# Tuning a minibinder against a Pseudomonas DUF3077 protein

The target was a DUF3077 domain-containing protein from Pseudomonas.

Target sequence: MTDSASAKTTGFTPLIYCDDQPLFYVSAGIPVDVALAKASDLLSLSKAFAQDAAFHRGTDRHAWAAYYFAAMGKAVLDDVMKAVTPRPKPRN

Starting minibinder: MEVISEEEYERKARRADEIARRVEEEGEESLSPEEVVEYALTLNEVLAYLIANWPAIARRRRSQ

Structure prediction before any mutation:
């Protein structure tokens, strides 16, 4: 509770919507350092696909792959930010 | 690993927020192909900054 060194993902940060429903949610209880490392991996993939899309032109699939990997990384970051923000959502 | 400056981070974070809000309000289809690529690259820089500076950012948020 008071130990931020063992912070974990809050969970349920949504990403990638279908209509008005998120298709995915960030899982709760993942150690923040592990989650951030994975987010970094997702961003590396996102950057590679974005560069391919910009460089080769006309490949919408590469652009959308970059977008979705970035959305995943963003949701992880948003979720871990909740774990360190003073808020009205207390947990044991 | 090279990250952007704090000034660049703030500008790019605002841009990423603008695009994210449009997606929330109008759907992903509202993005042009150029905006899709821009968003991915902008997020990449913003999130790399946050990851690299996470301990300081986390401490600052807890004290605010």
């Amino acid at each position: 509770m008071t130990d931020s060194a063992s912070a974990k993902t809050t969970g349920f940060t949504p990403l990638i919507y279908c209509d008005d429903q998120p298709l995915f949610y960030v899982s709760a209880g993942i150690p923040v350092d592990v989650a951030l490392a994975k987010a970094s991996d997702l961003l590396s993939l996102s950057k590679a696909f974005a560069q391919d899309a910009a460089f080769h032109r006309g490949t919408d699939r590469h652009a959308w792959a970059a977008y979705y990997f970035a959305a995943m990384g963003k949701a992880v970051l948003d979720d871990v930010m909740k774990a360190v923000t003073p808020r009205p959502k207390p947990r044991n | 690993m090279e990250v952007i400056s704090e000034e660049e981070y703030e500008r790019k974070a605002r841009r990423a927020d603008e695009i994210a809000r449009r997606v929330e309000e109008e759907g992903e289809e509202s993005l042009s192909p150029e905006e899709v690529v821009e968003y991915a690259l902008t997020l990449n820089e913003v999130l790399a900054y946050l990851i690299a500076n996470w301990p300081a950012i986390a401490r600052r948020r807890r004290s605010q």

None of these binders was made or assayed, so every structure and binding effect is a computed prediction.

## 1. V36W

With V36W, predicted affinity fell steeply. V36, on the binder's second helix, had rested against the target's A63, W64 and Y67, but the tryptophan variant could not be placed reliably on the target. The space that held a compact valine was probably too tight for an indole ring. The starting design remained the current lead.

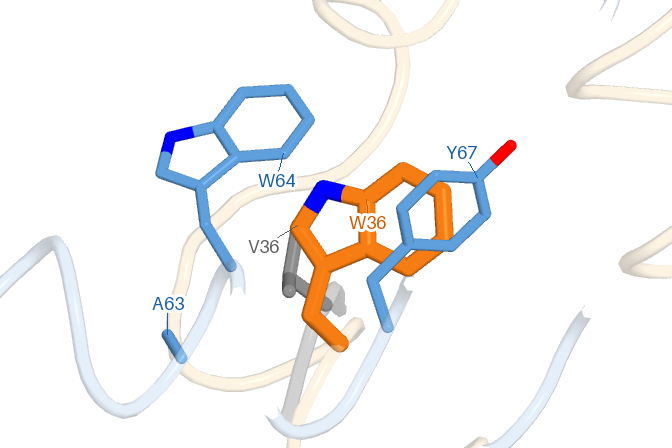
V36W beside target A63, W64 and Y67, with the old side chain in gray, the new one in orange and target residues in blue. Here and below, any dashes link polar atoms that lie close in one sampled model; the text follows the consensus of the predictions, so the two can differ.

## 2. V37I, I51F and W54L

Together, V37I, I51F and W54L brought a large predicted loss. Along helix 2, V37 had only grazed the target, I51 had met target L77, and W54 had covered target V32, L36, V80 and V84. No dependable complex emerged. Crowding at 51 or reduced coverage at 54 could have contributed, but the changes could not be judged separately.

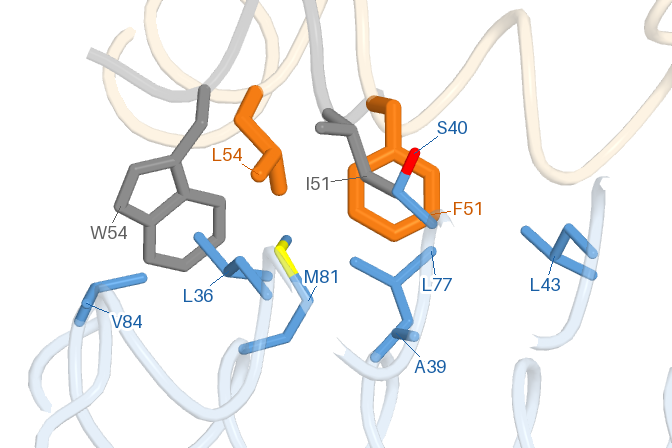
W54L and I51F with target L36, A39, S40, L43, L77, M81 and V84.

## 3. Y39I

Y39I was predicted to be strongly deleterious. Y39, on helix 2, had lain against target Y67, and with isoleucine the binder's position became uncertain. A short, branched side chain presumably could not reproduce the contact between two aromatic residues.

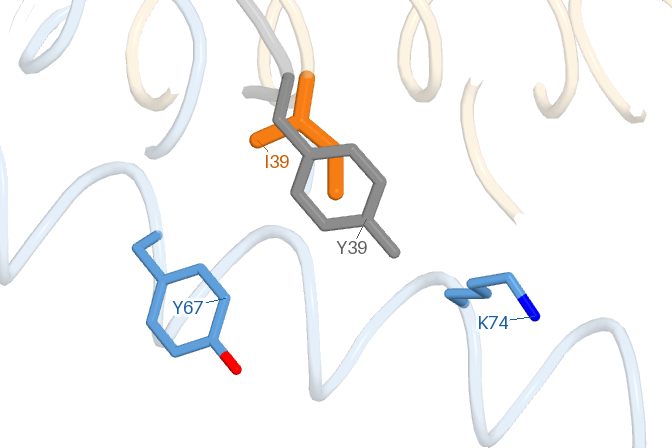
Y39I with target Y67 and K74.

## 4. L41M, I51V and R61L

Computed binding went down with L41M, I51V and R61L, all on helix 2. Residue 41 switched from target A50 to K47, while the smaller V51 left target L77 and only brushed L36. Residue 61 moved from target M81 to V84 and T85, and binder I57 also lost M81. Thinner packing over L77 and M81 was a plausible cause, though no change was isolated.

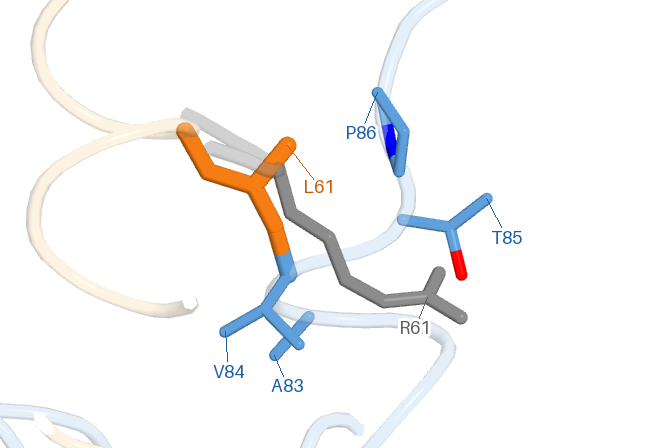
R61L with target A83, V84, T85 and P86, the old binder superimposed on the new pose.

## 5. L43P and W54F

The variant combining L43P and W54F was predicted to bind far more weakly. Binder L43 had touched target A70 and K74, and W54 the nonpolar patch around target V32 and L36. The variant had no trustworthy bound arrangement. Proline lacks a backbone amide hydrogen and may have disrupted helix 2, although this pair alone could not settle the cause.

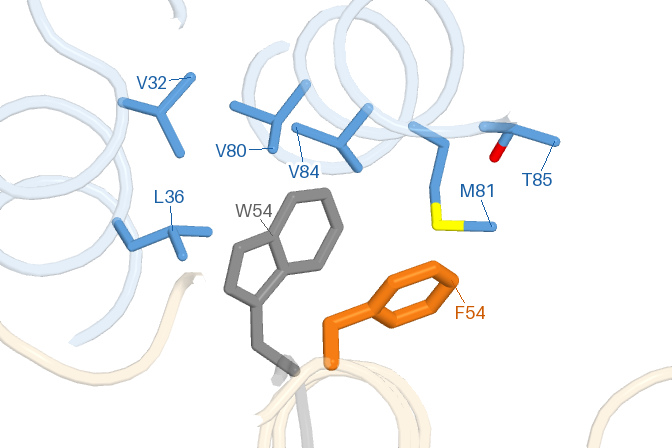
W54F with target V32, L36, V80, M81, V84 and T85.

## 6. L50N

L50N produced a predicted loss. This helix 2 position contacted target L77 both before and after, so the difference probably lay in chemistry. An asparagine amide gives up favorable contact with water when it packs, and a leucine side chain offers no hydrogen bond in return.

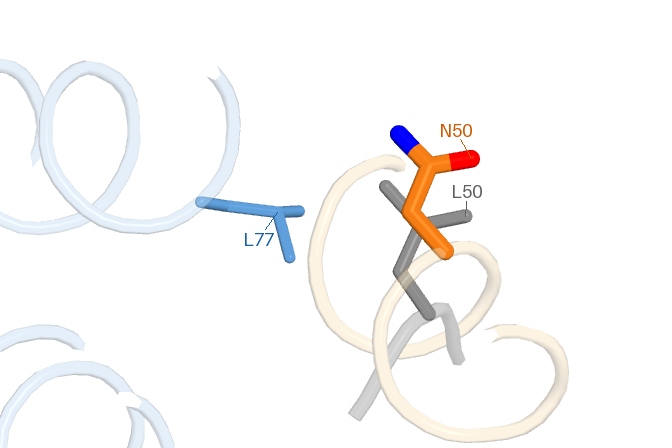
L50N next to target L77.

## 7. W54F

On its own, W54F was predicted to bind more tightly, and it became the current lead. Phenylalanine kept tryptophan's contacts with target V32, L36, V80 and V84 and added S4 and M81, suggesting that its nonpolar ring fitted this largely hydrophobic patch well. The result also pointed to L43P as the damaging change in variant 5.

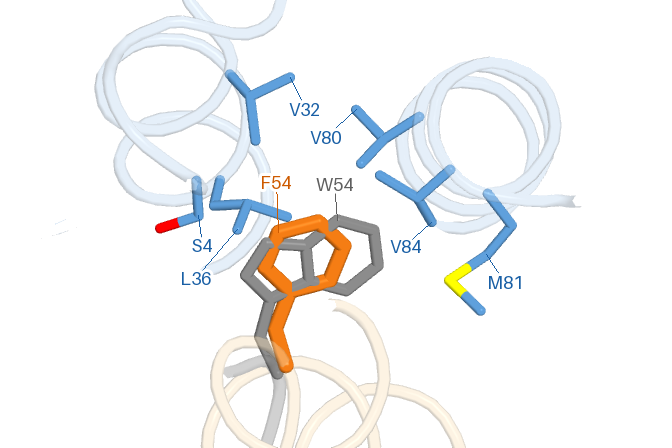
W54F among target S4, V32, L36, V80, M81 and V84.

## 8. E28P

Predicted affinity dropped sharply with E28P. In the loop between the binder's helices, E28 had leaned on target W64, Y67 and Y68 and hydrogen-bonded to Y68. Proline retained only W64 and Y67. The binder also moved, taking its L31 off target Y67 and its V36 off A63 and W64. New contacts, including a salt bridge from binder D17 to target K74, apparently could not offset the lost hydrogen bond and packing.

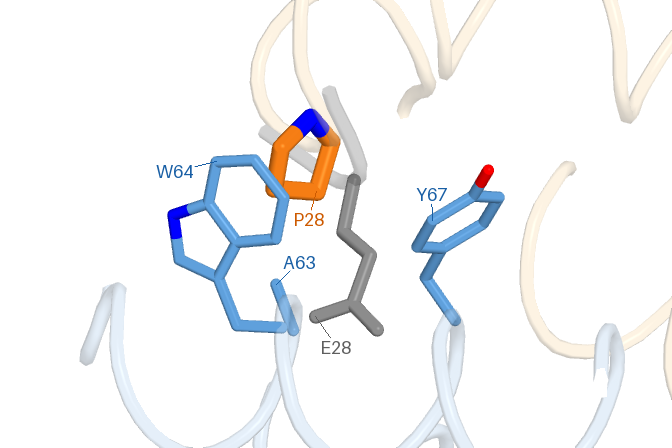
E28P with target A63, W64 and Y67, the old binder superimposed on the new pose.

## 9. V23A and N44D

V23A with N44D was predicted to be deleterious. On helix 1, A23 settled against target Y67, which valine had only skimmed. On helix 2, N44 had contacted target L43 and K47 and hydrogen-bonded to S46; D44 kept only K47, now with a salt bridge. The binder shifted, pulling V36 away from target A63 and W64, which may have outweighed the new charge pairing.

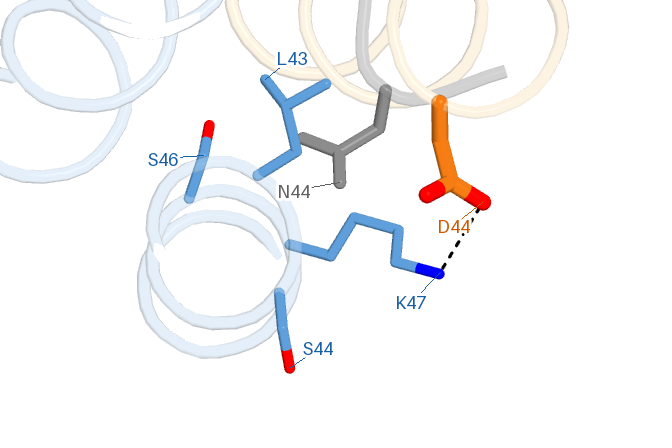
N44D with target L43, S44, S46 and K47.

## 10. Y39R and L41M

Y39R and L41M sent computed binding far down. Y39 had adjoined target Y67 and L41 target A50, but the new complex was too uncertain to interpret. As in variant 3, losing the aromatic ring at 39 was a reasonable suspect, although L41M had also appeared in a losing variant.

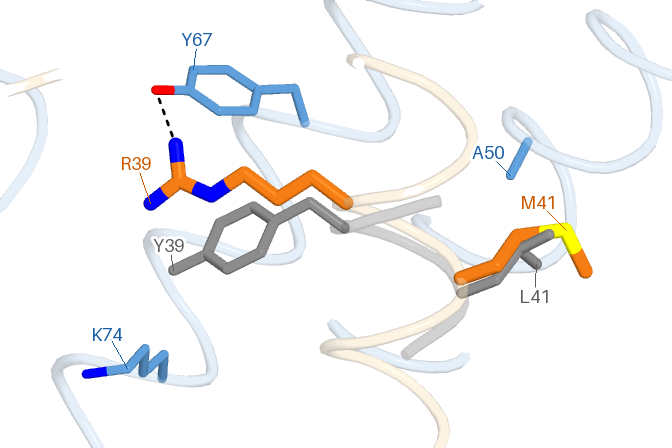
Y39R and L41M with target A50, Y67 and K74.

## 11. F54H

F54H caused a large predicted loss. F54 had nestled among target S4, V32, L36, V80, M81 and V84, whereas histidine left the binder without a well-defined placement. A ring alone seemed insufficient: imidazole is smaller and much more polar, a poor match for these mostly oily neighbors.

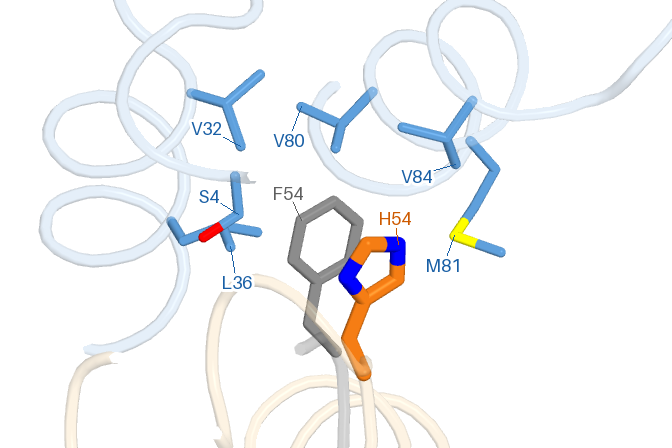
F54H with target S4, V32, L36, V80, M81 and V84, the variant overlaid on the earlier design's pose.

## 12. L47N, F54W and P55D

Predicted affinity rose with L47N, F54W and P55D, and all three helix 2 changes entered the current lead. N47 gave up leucine's contact with target L43, kept K74 and L77, and hydrogen-bonded to the backbone of target A70. Unlike N50 earlier, this amide had found a partner, which may have paid for its burial.

The restored W54 held target S4, V32, L36 and V84 but not V80 or M81. D55 grazed target S4, where proline had made no consistent contact. Elsewhere, binder E24, V46 and R61 gained target Y17, K74 and T85, respectively. No single change could be credited.

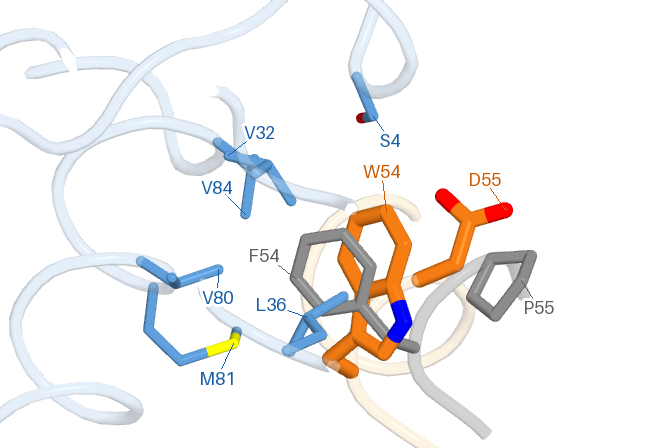
F54W and P55D with target S4, V32, L36, V80, M81 and V84.

## 13. N47Y, W54D and R62M

The variant carrying N47Y, W54D and R62M was predicted to bind more weakly. Y47 hydrogen-bonded to the backbone of target L36 instead of A70, and D54 all but abandoned the hydrophobic patch. Near the end of helix 2, M62 lost arginine's hydrogen bonds to target S4 and the V84 backbone. The binder also slid, taking V36 off target A63 and W64. Any of these could have mattered.

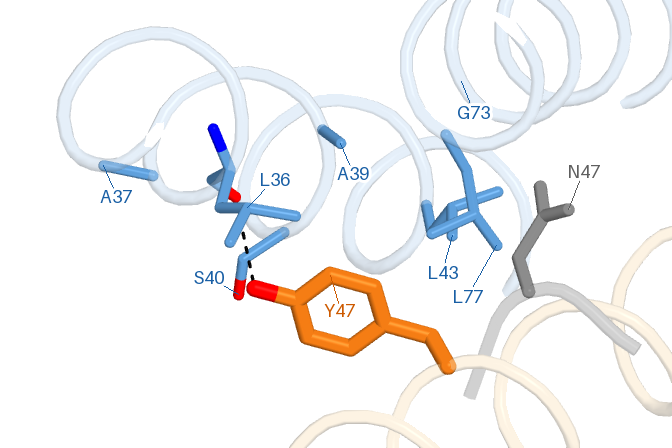
N47Y with target L36, A37, A39, S40, L43, G73 and L77.

## 14. A40R, I51W and R62H

A40R, I51W and R62H were together predicted to be highly deleterious. On helix 2, A40 had faced target A66, I51 had fitted against target A39, S40 and L77, and R62 had hydrogen-bonded to target S4 and V84. No credible binding geometry remained. Much larger side chains at 40 and 51 may have wedged the helices apart.

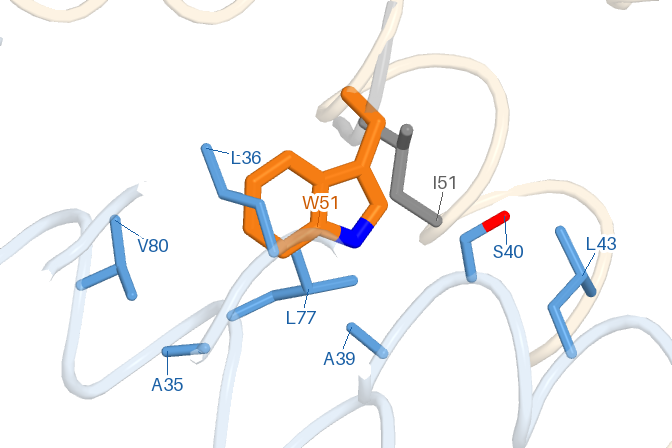
I51W with target residues including L36, A39, S40 and L77, the variant overlaid on the earlier design's pose.

## 15. N44D and I57V

Computed binding fell a long way with N44D and I57V. Like asparagine, D44 contacted target L43, S46 and K47 and hydrogen-bonded to S46. Farther along helix 2, residue 57 still touched target M81. The contacts did not explain the loss, though N44D had now featured in two unfavorable variants.

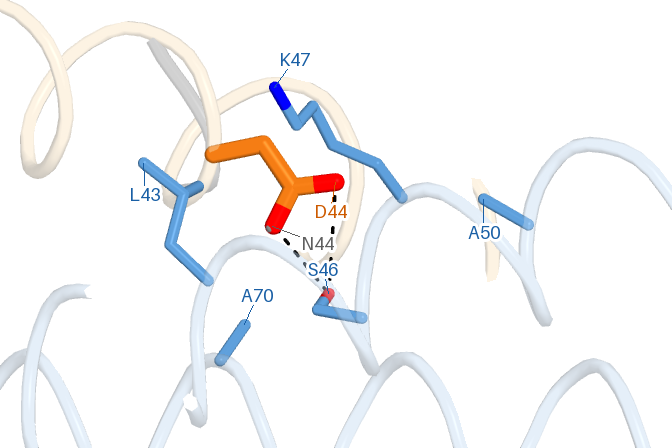
N44D with target L43, S46, K47, A50 and A70.

## 16. E24R and A58W

A large predicted loss followed E24R and A58W. Residue 24, on helix 1, stayed against target Y17 despite its reversed charge. On helix 2, W58 kept alanine's contact with target V84 and reached D3, S4 and A7. However, binder V46 and N47 lost target K74, and R61 traded target T85 for V84. Bulk near the helix end may have loosened its middle, or the charge reversal may have been costly.

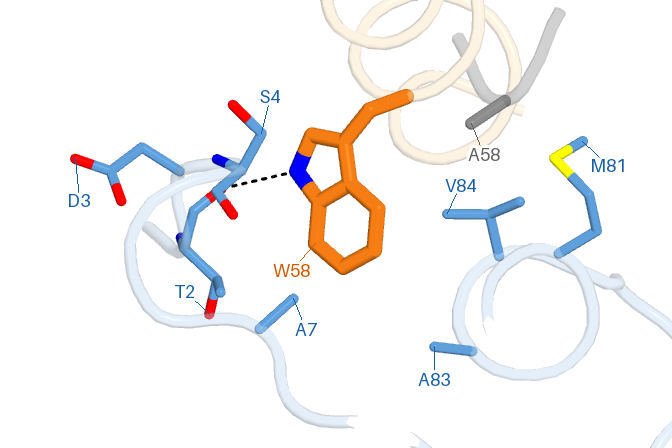
A58W with target residues including D3, S4, A7 and V84.

## 17. P33L and L43W

P33L and L43W gave a predicted gain and were carried forward. Early in helix 2, L33 reached target D60 and A63, where proline had made no lasting contact. W43 preserved leucine's contacts with target A70 and K74 and extended to Y67 and A71. Both plausibly covered unused surface, but neither was tried alone.

Binder E28 gained a hydrogen bond to the target's Y17 backbone, and binder D17 formed a salt bridge with target K74 while approaching the like-charged D78. Binder N44 and V46 lost their packing against target K47 and K74, respectively.

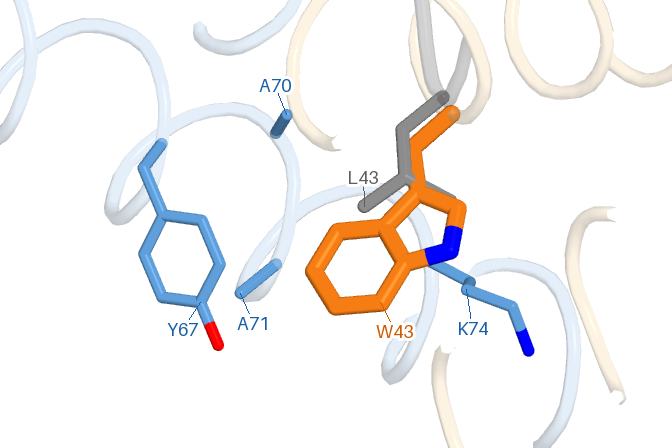
L43W with target Y67, A70, A71 and K74.

## What this target wants from a binder

Variant 17 was the best design, predicted to bind far more tightly than the start, with a confidently modelled interface. Its net changes were P33L, L43W, L47N and P55D.

Final sequence: MEVISEEEYERKARRADEIARRVEEEGEESLSLEEVVEYALTWNEVNAYLIANWDAIARRRRSQ

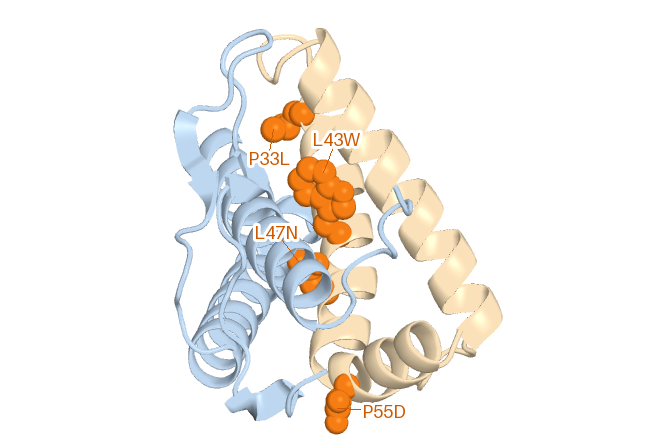
The final complex, with the target in pale blue, the binder in pale orange and side chains that differ from the start as orange spheres.

The predictions favored an interface carried by helix 2 and the loop before it. Around target W64, Y67 and Y68, they favored a hydrogen-bonding glutamate at binder position 28, a compact valine at 36 and an aromatic residue at 39. Farther along, they favored leucine at 50 against target L77, and phenylalanine or tryptophan at 54 over target V32, L36 and V84.

Grouped changes gave less direct support for leucine at 33, a small residue at 40, tryptophan at 43, isoleucine at 51, and polar residues with hydrogen-bond partners: N44, N47 and R62.

The predictions argued against proline at 28 or 43, polar replacements at 50 or 54, and bulk at 36. Less certainly, they disfavored bulk at 40, 51 or 58 and aspartate at 44. New contacts did not improve computed binding in the variants that pulled V36 away from target A63 and W64.